The starting design, a 64-residue minibinder, had no reliably predicted position on its target, a transglutaminase-like domain-containing protein. All structures and binding effects described here were computed, and none was measured.

Target sequence: MMTPARIRRAVRAAPAADPTTAPTRILDHDHPDVRRFLRSIDREAGPRERDPQEYLRAAHRRIRDAIRPVYSMADTRSVSGTLRRGRGSCSQRFAVLEAAARARGIPTRSRGLVMDGEFWYPRFPMLRRAVPRFVLLAWPELRLDGEWVSVTRALAGPGRADAGPSFGNAGAETLFDAVGRGAADWRAAGVQGCACDDAAFARFVRRDLGTHSSRDELFARYGQNLPGPVRLAVEPLFGRWSAGATSR

Starting binder: SEEEEEIYELLKKIVFYMVTDDGADFKNKEEMREYLKKNGINVTDKQIDFMFELYKLVKKQFGQ

This is the structural model for those sequences.
């Protein structure tokens, strides 16, 4: 849980980013189950595909097809765990995309975004007060041609000029889907070379916590952003569930 | 108070986690309280009332 005071502290403490392609605890692309899924991405892309963006677009399509969207609070679930479940949140599906990128030698990092819970109100018409006020989102950035770009720009193709309808986070389309068609980015027209319409998504970004070398580092630093004494009371529960969930 | 609000924000996250990630299935709030207690979380009567009412709504909408 993030409060206004906790958010101000979090912004002040942003760590230095250190890009890498290595596996992490969450991004376990050396796990046999992940390697098997990565081969399905290679089949989707074509065995001779060498363009990093075409590979990432194929990965995005495979993830959409293979992983049913669900709500989940388990931000630290490993990619192998998400694949085993066959279902995942947008955050978990972004993690699968990051693992796929790293396995192909494309460096990734995570930008920490503090999201306003209002972004989820269309999904919870009778549960608005139940929606957490602030949610931490690990936003993928990828290094292409020597430049760090948002996941939205990384998925943009040479012929992808139009994003289509605005993304409202209602109905069947998820944030993961919307980034694939360029309909959501954390910064609107300020991203060079991106013709995205992301006004609905970007307005819910309350704070940019900066970049971290991985989502593992981001979540280790900010966690669930719980109050101090209460955080200590629940750390065993969240840790147990996260570790257990990745095994199942 | 501000501290109380932060606690209730945490309770919401716990309820969501139990439903969406753990697949929790409680017949009544006493079962939920016992589950929380086994995991080191002690809640007041007001807090368990809030959590169980929220659980029923979240389970109905997002239960697996």
């Amino acid at each position: 849980m993030m409060t206004p005071a906790r958010i101000r502290r979090a912004v002040r403490a942003a760590p230095a980013a250190d890009p890498t392609t290595a596996p992490t605890r969450i991004l376990d692309h050396d796990h046999p189950d992940v390697r098997r899924f990565l081969r399905s991405i290679d089949r989707e892309a074509g065995p001779r595909e060498r363009d990093p963006q075409e590979y990432l677009r194929a990965a995005h399509r495979r993830i959409r097809d293979a992983i049913r969207p669900v709500y989940s609070m388990a931000d630290t679930r490993s990619v192998s765990g998400t694949l085993r479940r066959g279902r995942g949140s947008c955050s978990q599906r972004f993690a699968v995309l990051e693992a796929a990128a790293r396995a192909r030698g494309i460096p990734t990092r995570s930008r920490g975004l503090v999201m306003d819970g209002e972004f989820w109100y269309p999904r919870f018409p009778m549960l608005r007060r139940a929606v957490p006020r602030f949610v931490l989102l690990a936003w993928p950035e990828l290094r292409l041609d020597g430049e760090w770009v948002s996941v939205t720009r990384a998925l943009a193709g040479p012929g992808r000029a139009d994003a289509g309808p605005s993304f409202g986070n209602a109905g069947a389309e998820t944030l993961f889907d919307a980034v694939g068609r360029g309909a959501a980015d954390w910064r609107a027209a300020g991203v060079q070379g991106c013709a995205c319409d992301d006004a609905a998504f970007a307005r819910f970004v309350r704070r940019d916590l900066g970049t971290h070398s991985s989502r593992d580092e981001l979540f280790a630093r900010y966690g669930q952003n719980l109050p101090g004494p209460v955080r200590l009371a629940v750390e065993p529960l969240f840790g147990r569930w996260s570790a257990g969930a990745t095994s199942r | 108070s501000e501290e109380e609000e932060e606690i209730y924000e945490l309770l919401k996250k716990i309820v969501f986690y139990m439903v969406t990630d753990d697949g929790a299935d409680f017949k009544n709030k006493e079962e939920m309280r016992e589950y929380l207690k086994k995991n080191g979380i002690n809640v007041t009567d007001k807090q368990i009332d809030f959590m169980f009412e929220l659980y029923k709504l979240v389970k109905k909408q997002f239960g697996q």

## Candidate 1: E9W and K13W

Glu9 and Lys13, in the binder's first helix, had no assignable partners when both became tryptophan. Under E9W and K13W, predicted binding was worse. The two large aromatics produced no definite pose, so no contacts explained the loss. The starting design remained the baseline.

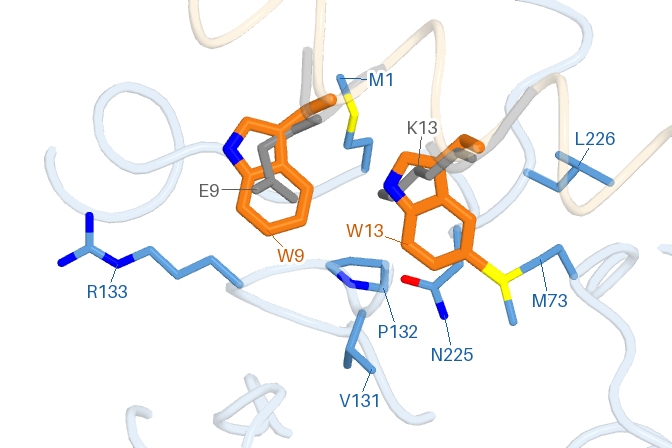
E9W and K13W, with old side chains gray, new ones orange, and target residues, including Met73, Pro132 and Arg133, blue. Dashes in these pictures mark polar contacts in a single prediction; the text follows the consensus of the predictions, so the two can differ.

## Candidate 2: F16W and T20V

Phe16 and Thr20, further along the same helix, also lacked defined partners. Variant F16W/T20V showed a gain in computed affinity and became the baseline.

A pose now emerged. Trp16 lay against the target's Tyr71, Met73, Phe124, Ala130 and Pro132 and hydrogen-bonded to the Ala130 backbone, while Val20 met target Tyr71. An indole offers a donor that phenylalanine lacks and plausibly anchored the helix, although either replacement could have contributed.

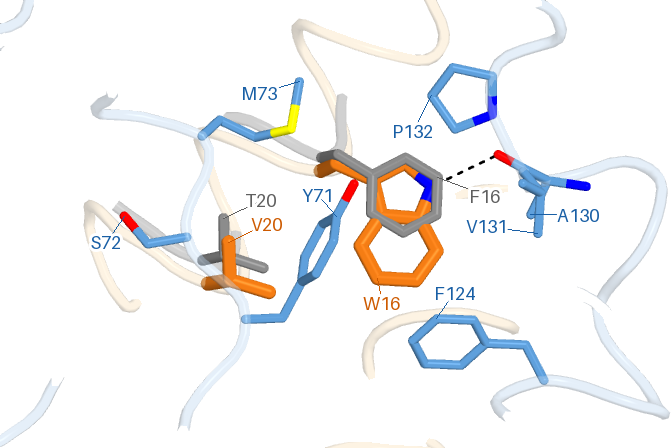
F16W and T20V beside target Tyr71, Met73, Phe124, Ala130 and Pro132.

## Candidate 3: Y17K and L54F

Binder Tyr17, in helix 1, rested on target Met73 and Ala74, and Leu54, in helix 3, on target Ala130. Under Y17K and L54F, predicted affinity fell steeply. The pose became uncertain again, perhaps because a charge met nonpolar partners or because phenylalanine crowded the site.

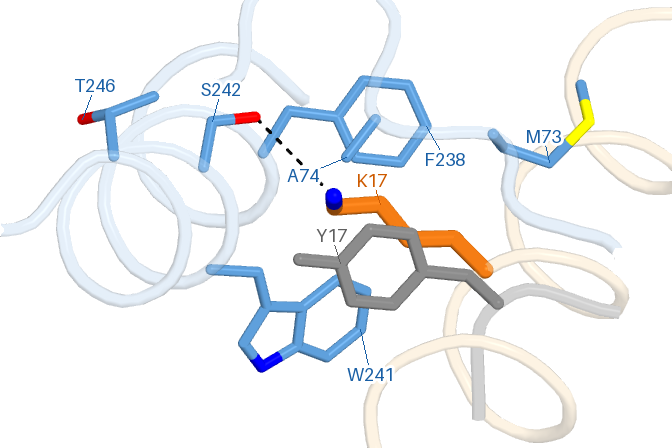
Y17K near target Met73, Ala74 and Trp241.

## Candidate 4: L10H and L54I

Leu10, in the binder's first helix, touched target Val234, and Leu54 touched target Ala130. Under L10H and L54I, modelled binding was better, and both were kept. His10 contacted target Val230, while Ile54 stayed on Ala130, joined there by binder Leu57. The differently branched side chain may have seated helix 3 more snugly, but its effect was not separated from the histidine's.

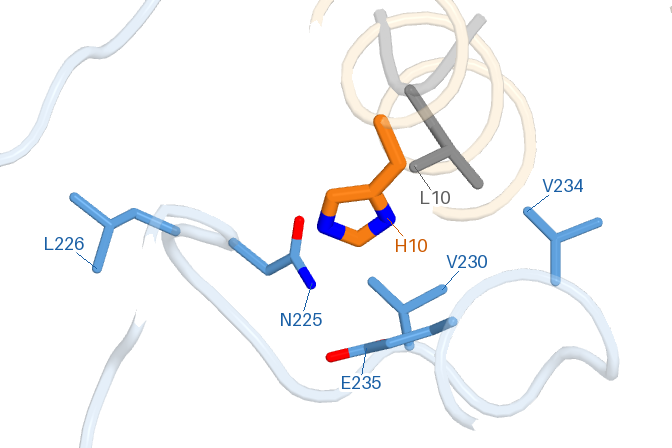
L10H beside target Leu226, Val230 and Val234.

## Candidate 5: W16M and Y17H

Binder Trp16 now contacted target Met73, Phe124, Leu127 and Ala130 through Pro132, while Tyr17 reached target Met73, Ala74 and Trp241. Variant W16M/Y17H suffered a large loss in predicted affinity. Met16 touched only the target's Tyr71 and Met73, and His17 only Met73. Reduced nonpolar coverage and the missing hydrogen bond to Ala130 were the likely costs.

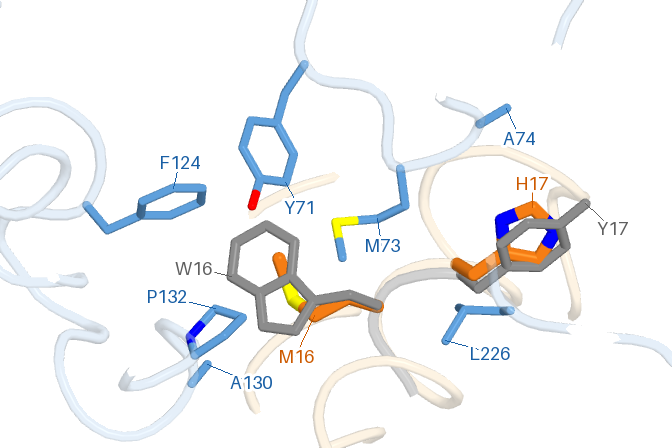
W16M and Y17H among target Tyr71, Met73, Phe124 and Ala130.

## Candidate 6: E9K and Y35F

Binder Glu9 lay against target Arg133 and hydrogen-bonded to its backbone; Tyr35, in helix 2, touched target Trp241. Under E9K and Y35F, computed affinity went down sharply, and no dependable pose remained. A positive charge beside arginine may have been repelled, though removing the tyrosine hydroxyl could also have mattered.

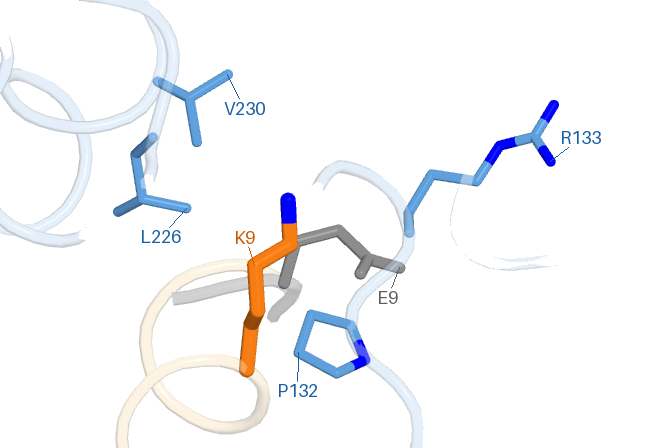
E9K near target Pro132 and Arg133.

## Candidate 7: E5Y and Q61H

Binder Glu5, in helix 1, formed a salt bridge with target Arg133, and Gln61, in helix 3, lay on target Phe124 and Leu127. Under E5Y and Q61H, predicted binding improved, giving a new baseline.

Tyr5 only grazed the target's Arg133 and Phe134, His61 kept the glutamine's partners, and binder Lys12 gained contact with target Pro132. The salt bridge thus appeared dispensable. A compact ring at 61 may have suited its nonpolar neighbours, although neither replacement was tested alone.

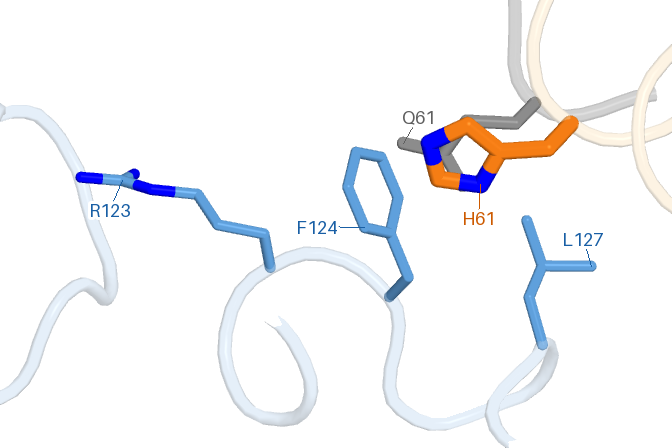
Q61H beside target Phe124 and Leu127.

## Candidate 8: Y17W and I54L

In this baseline, Tyr17 touched target Met73, Ala74 and Phe238, and Ile54 touched target Ala130. Variant Y17W/I54L showed a loss in modelled affinity.

The binder shifted, with Trp17 exchanging target Phe238 for Trp241 and Leu54 staying on Ala130. Binder Asp22 and Tyr35 gained polar interactions with target Arg240, but His10 left target Val230 and Asp21 lost its hydrogen bond to the target's Ala74 backbone. Those losses may have outweighed the gains.

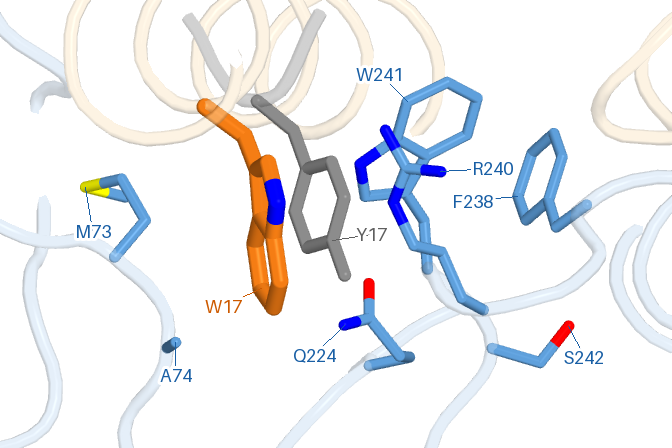
Y17W among target Met73, Ala74, Phe238 and Trp241.

## Candidate 9: Y5F and H10D

Binder Tyr5 brushed target Arg133 and Phe134, while His10 rested on target Leu226 and Val230. Under Y5F and H10D, predicted affinity held roughly steady, and the baseline stood. In an altered pose, Phe5 met target Arg133 and Asp10 met target Leu226 and Pro227. Binder Tyr17 gained a hydrogen bond to target Ser242 as Lys12 left target Pro132, suggesting an even exchange.

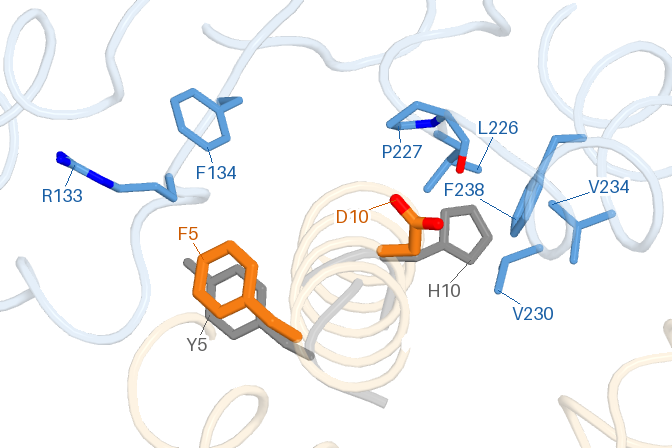
Y5F and H10D near target Arg133, Phe134, Leu226 and Pro227.

## Candidate 10: I14V and Y35H

Binder Ile14, in helix 1, touched target Phe238, whereas Tyr35 no longer had a consistent partner. Under I14V and Y35H, computed binding was essentially unaffected, and neither was kept. The pose adjusted, bringing Val14 to target Val230 and leaving His35 unengaged. One hydrophobic contact apparently stood in for another.

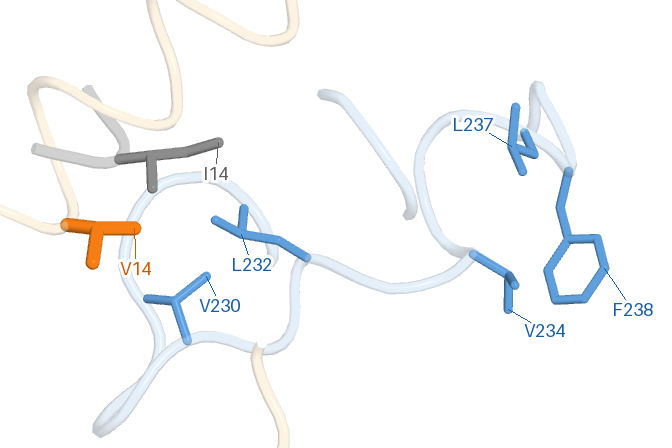
I14V near target Val230 and Phe238.

## Candidate 11: Y17L and K38D

Binder Tyr17 lay on target Met73, Ala74 and Phe238; Lys38, in helix 2, made no lasting contact. Variant Y17L/K38D lost predicted affinity. Leu17 touched target Met73 and Trp241, and Asp38 remained free. As with Y17W, the binder moved, losing the His10 contact with target Val230 and the Asp21 bond to target Ala74. The repetition suggested that tyrosine helped position helix 1.

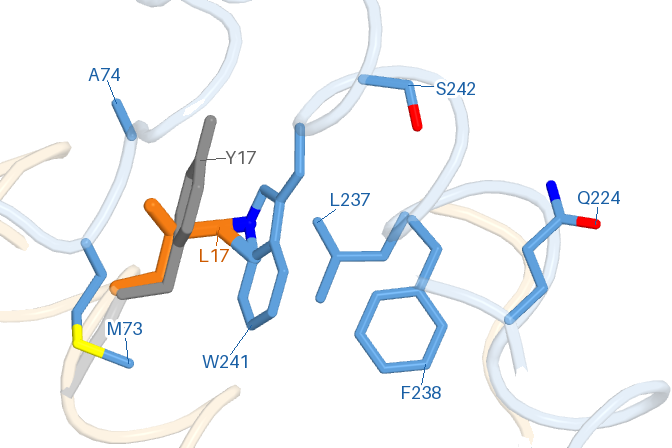
Y17L beside target Met73, Ala74 and Trp241.

## Candidate 12: H10E and K13V

Binder His10 touched target Leu226 and Val230. Lys13 lay along target Met73, Pro132 and Asn225, hydrogen-bonding to the Phe134 and Asn225 backbones. Under H10E and K13V, modelled affinity dropped markedly.

In the shifted pose, Glu10 had no stable partner, Val13 touched only target Pro132, and binder Asp21 lost its bond to target Ala74. Helix 1 appeared to have loosened, though the contacts could not assign responsibility to either replacement.

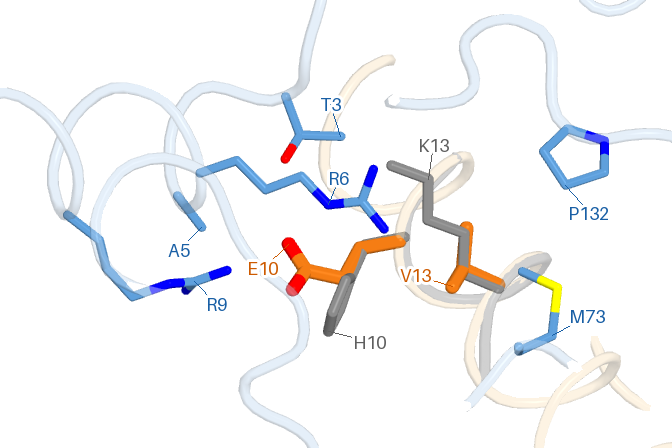
H10E and K13V, with the old binder laid onto the new pose, near target Arg6, Arg9, Met73 and Pro132.

## Candidate 13: Y35I and H61Y

Binder Tyr35 had no regular partner, and His61 rested on target Phe124 and Leu127. Under Y35I and H61Y, predicted binding was worse. The pose moved, yet Tyr61 kept both partners and Ile35 reached target Trp241. These contacts did not explain the decline.

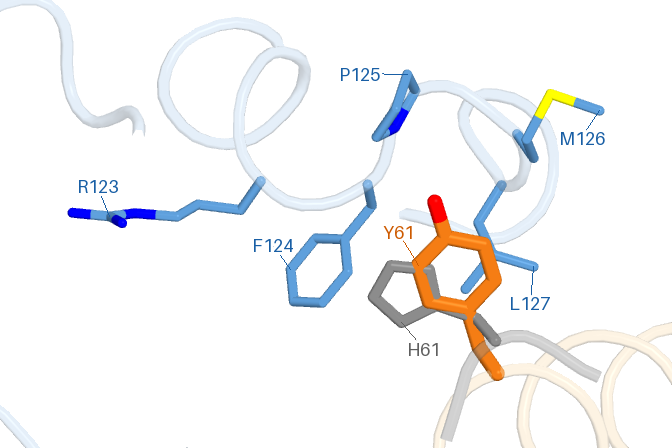
H61Y beside target Phe124 and Leu127.

## Candidate 14: K13V and K60G

Binder Lys13 still touched target Met73, Pro132 and Asn225 and bonded to the target backbone, while Lys60, in helix 3, had no persistent contact. Variant K13V/K60G gained computed affinity and became the baseline.

Val13 gave up the hydrogen bonds but lay on both Met73 and Pro132, nonpolar partners suited to valine. As the binder shifted, its Glu6 and Glu9 reached target Phe134, and His10 left target Val230. Because candidate 12 shared K13V and the same baseline, the contrast pointed to harm from H10E, help from K60G, or both.

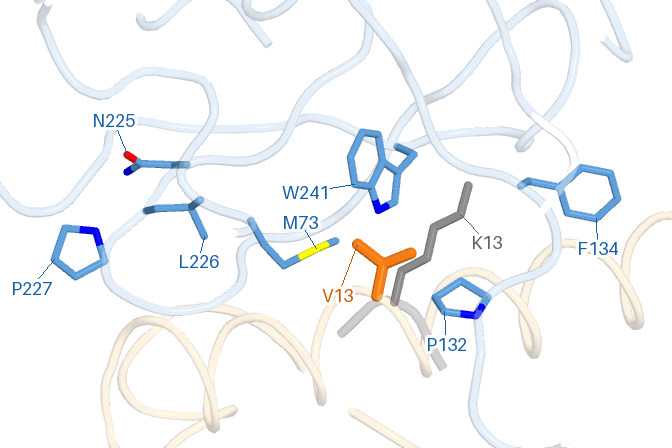
K13V among target Met73, Pro132, Phe134 and Asn225.

## Candidate 15: M32L and V58L

Binder Met32, in helix 2, made no sustained target contact, and Val58, in helix 3, just skimmed target Ala130. Under M32L and V58L, predicted affinity went far down. Leu32 stayed unengaged, and Leu58 only brushed target Leu127 and Ala130. The binder's His10 gained backbone bonds to target Asn225 and Leu226, but its Tyr5, Glu6 and Glu9 all left target Phe134. Altered packing between the helices may have displaced the binding face.

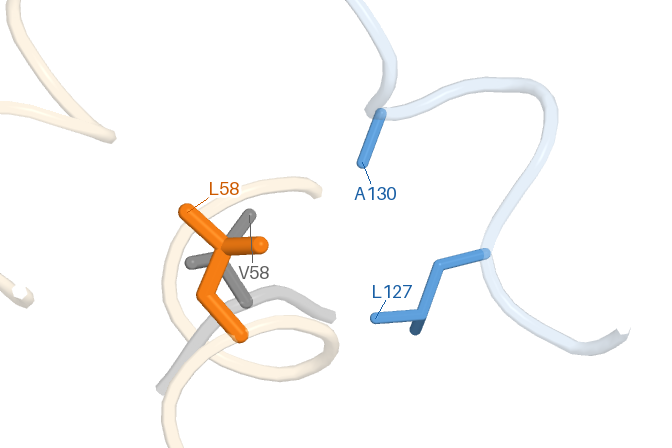
V58L near target Leu127 and Ala130.

## The final design

Candidate 14 was the best overall, with far better predicted binding than the start and a confidently modelled interface. It carried E5Y, L10H, K13V, F16W, T20V, L54I, K60G and Q61H.

Final binder: SEEEYEIYEHLKVIVWYMVVDDGADFKNKEEMREYLKKNGINVTDKQIDFMFEIYKLVKGHFGQ

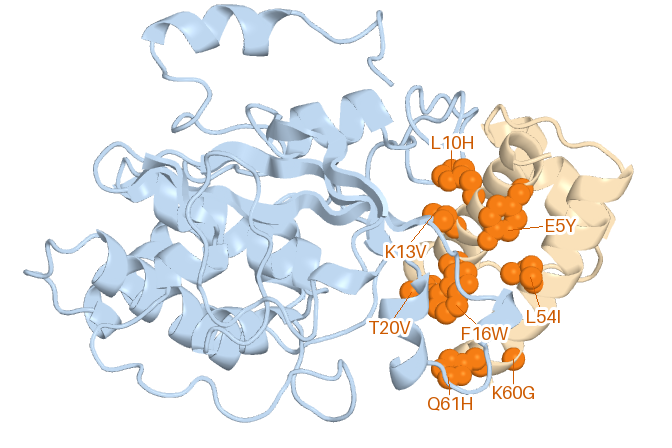
The final complex, with the target pale blue, the binder pale orange, and side chains that differ from the start as orange spheres.

## What the target favored

The predictions favored nonpolar packing against a site made mostly of loops, supported by hydrogen bonds to its backbone. Central was tryptophan at binder position 16, which contacted target Met73, Phe124, Leu127 and Ala130 through Pro132 and bonded to Ala130. Around it, small hydrophobic residues at 13 and 20 and tyrosine at 17 covered target Pro132, Met73, Tyr71 and Ala74.

Polar binder residues bordered this patch: Asp21 bonded to target Ser72 through Ala74, Glu9 to target Arg133, Lys12 to target Arg129, and His10 to target Trp241. The binder's Tyr5, Glu6 and Glu9 also lay against target Phe134. From helix 3, aliphatic Ile54 and Leu57 met target Ala130, and the rings of His61 and Phe62 met target Phe124.

The predictions disfavored every candidate that replaced binder Trp16, Tyr17 or Glu9, as well as those with glutamate at 10 or added bulk at 54, 58 or His61. Since the replacements came in pairs, these cautions applied more firmly to the combinations than to any single residue.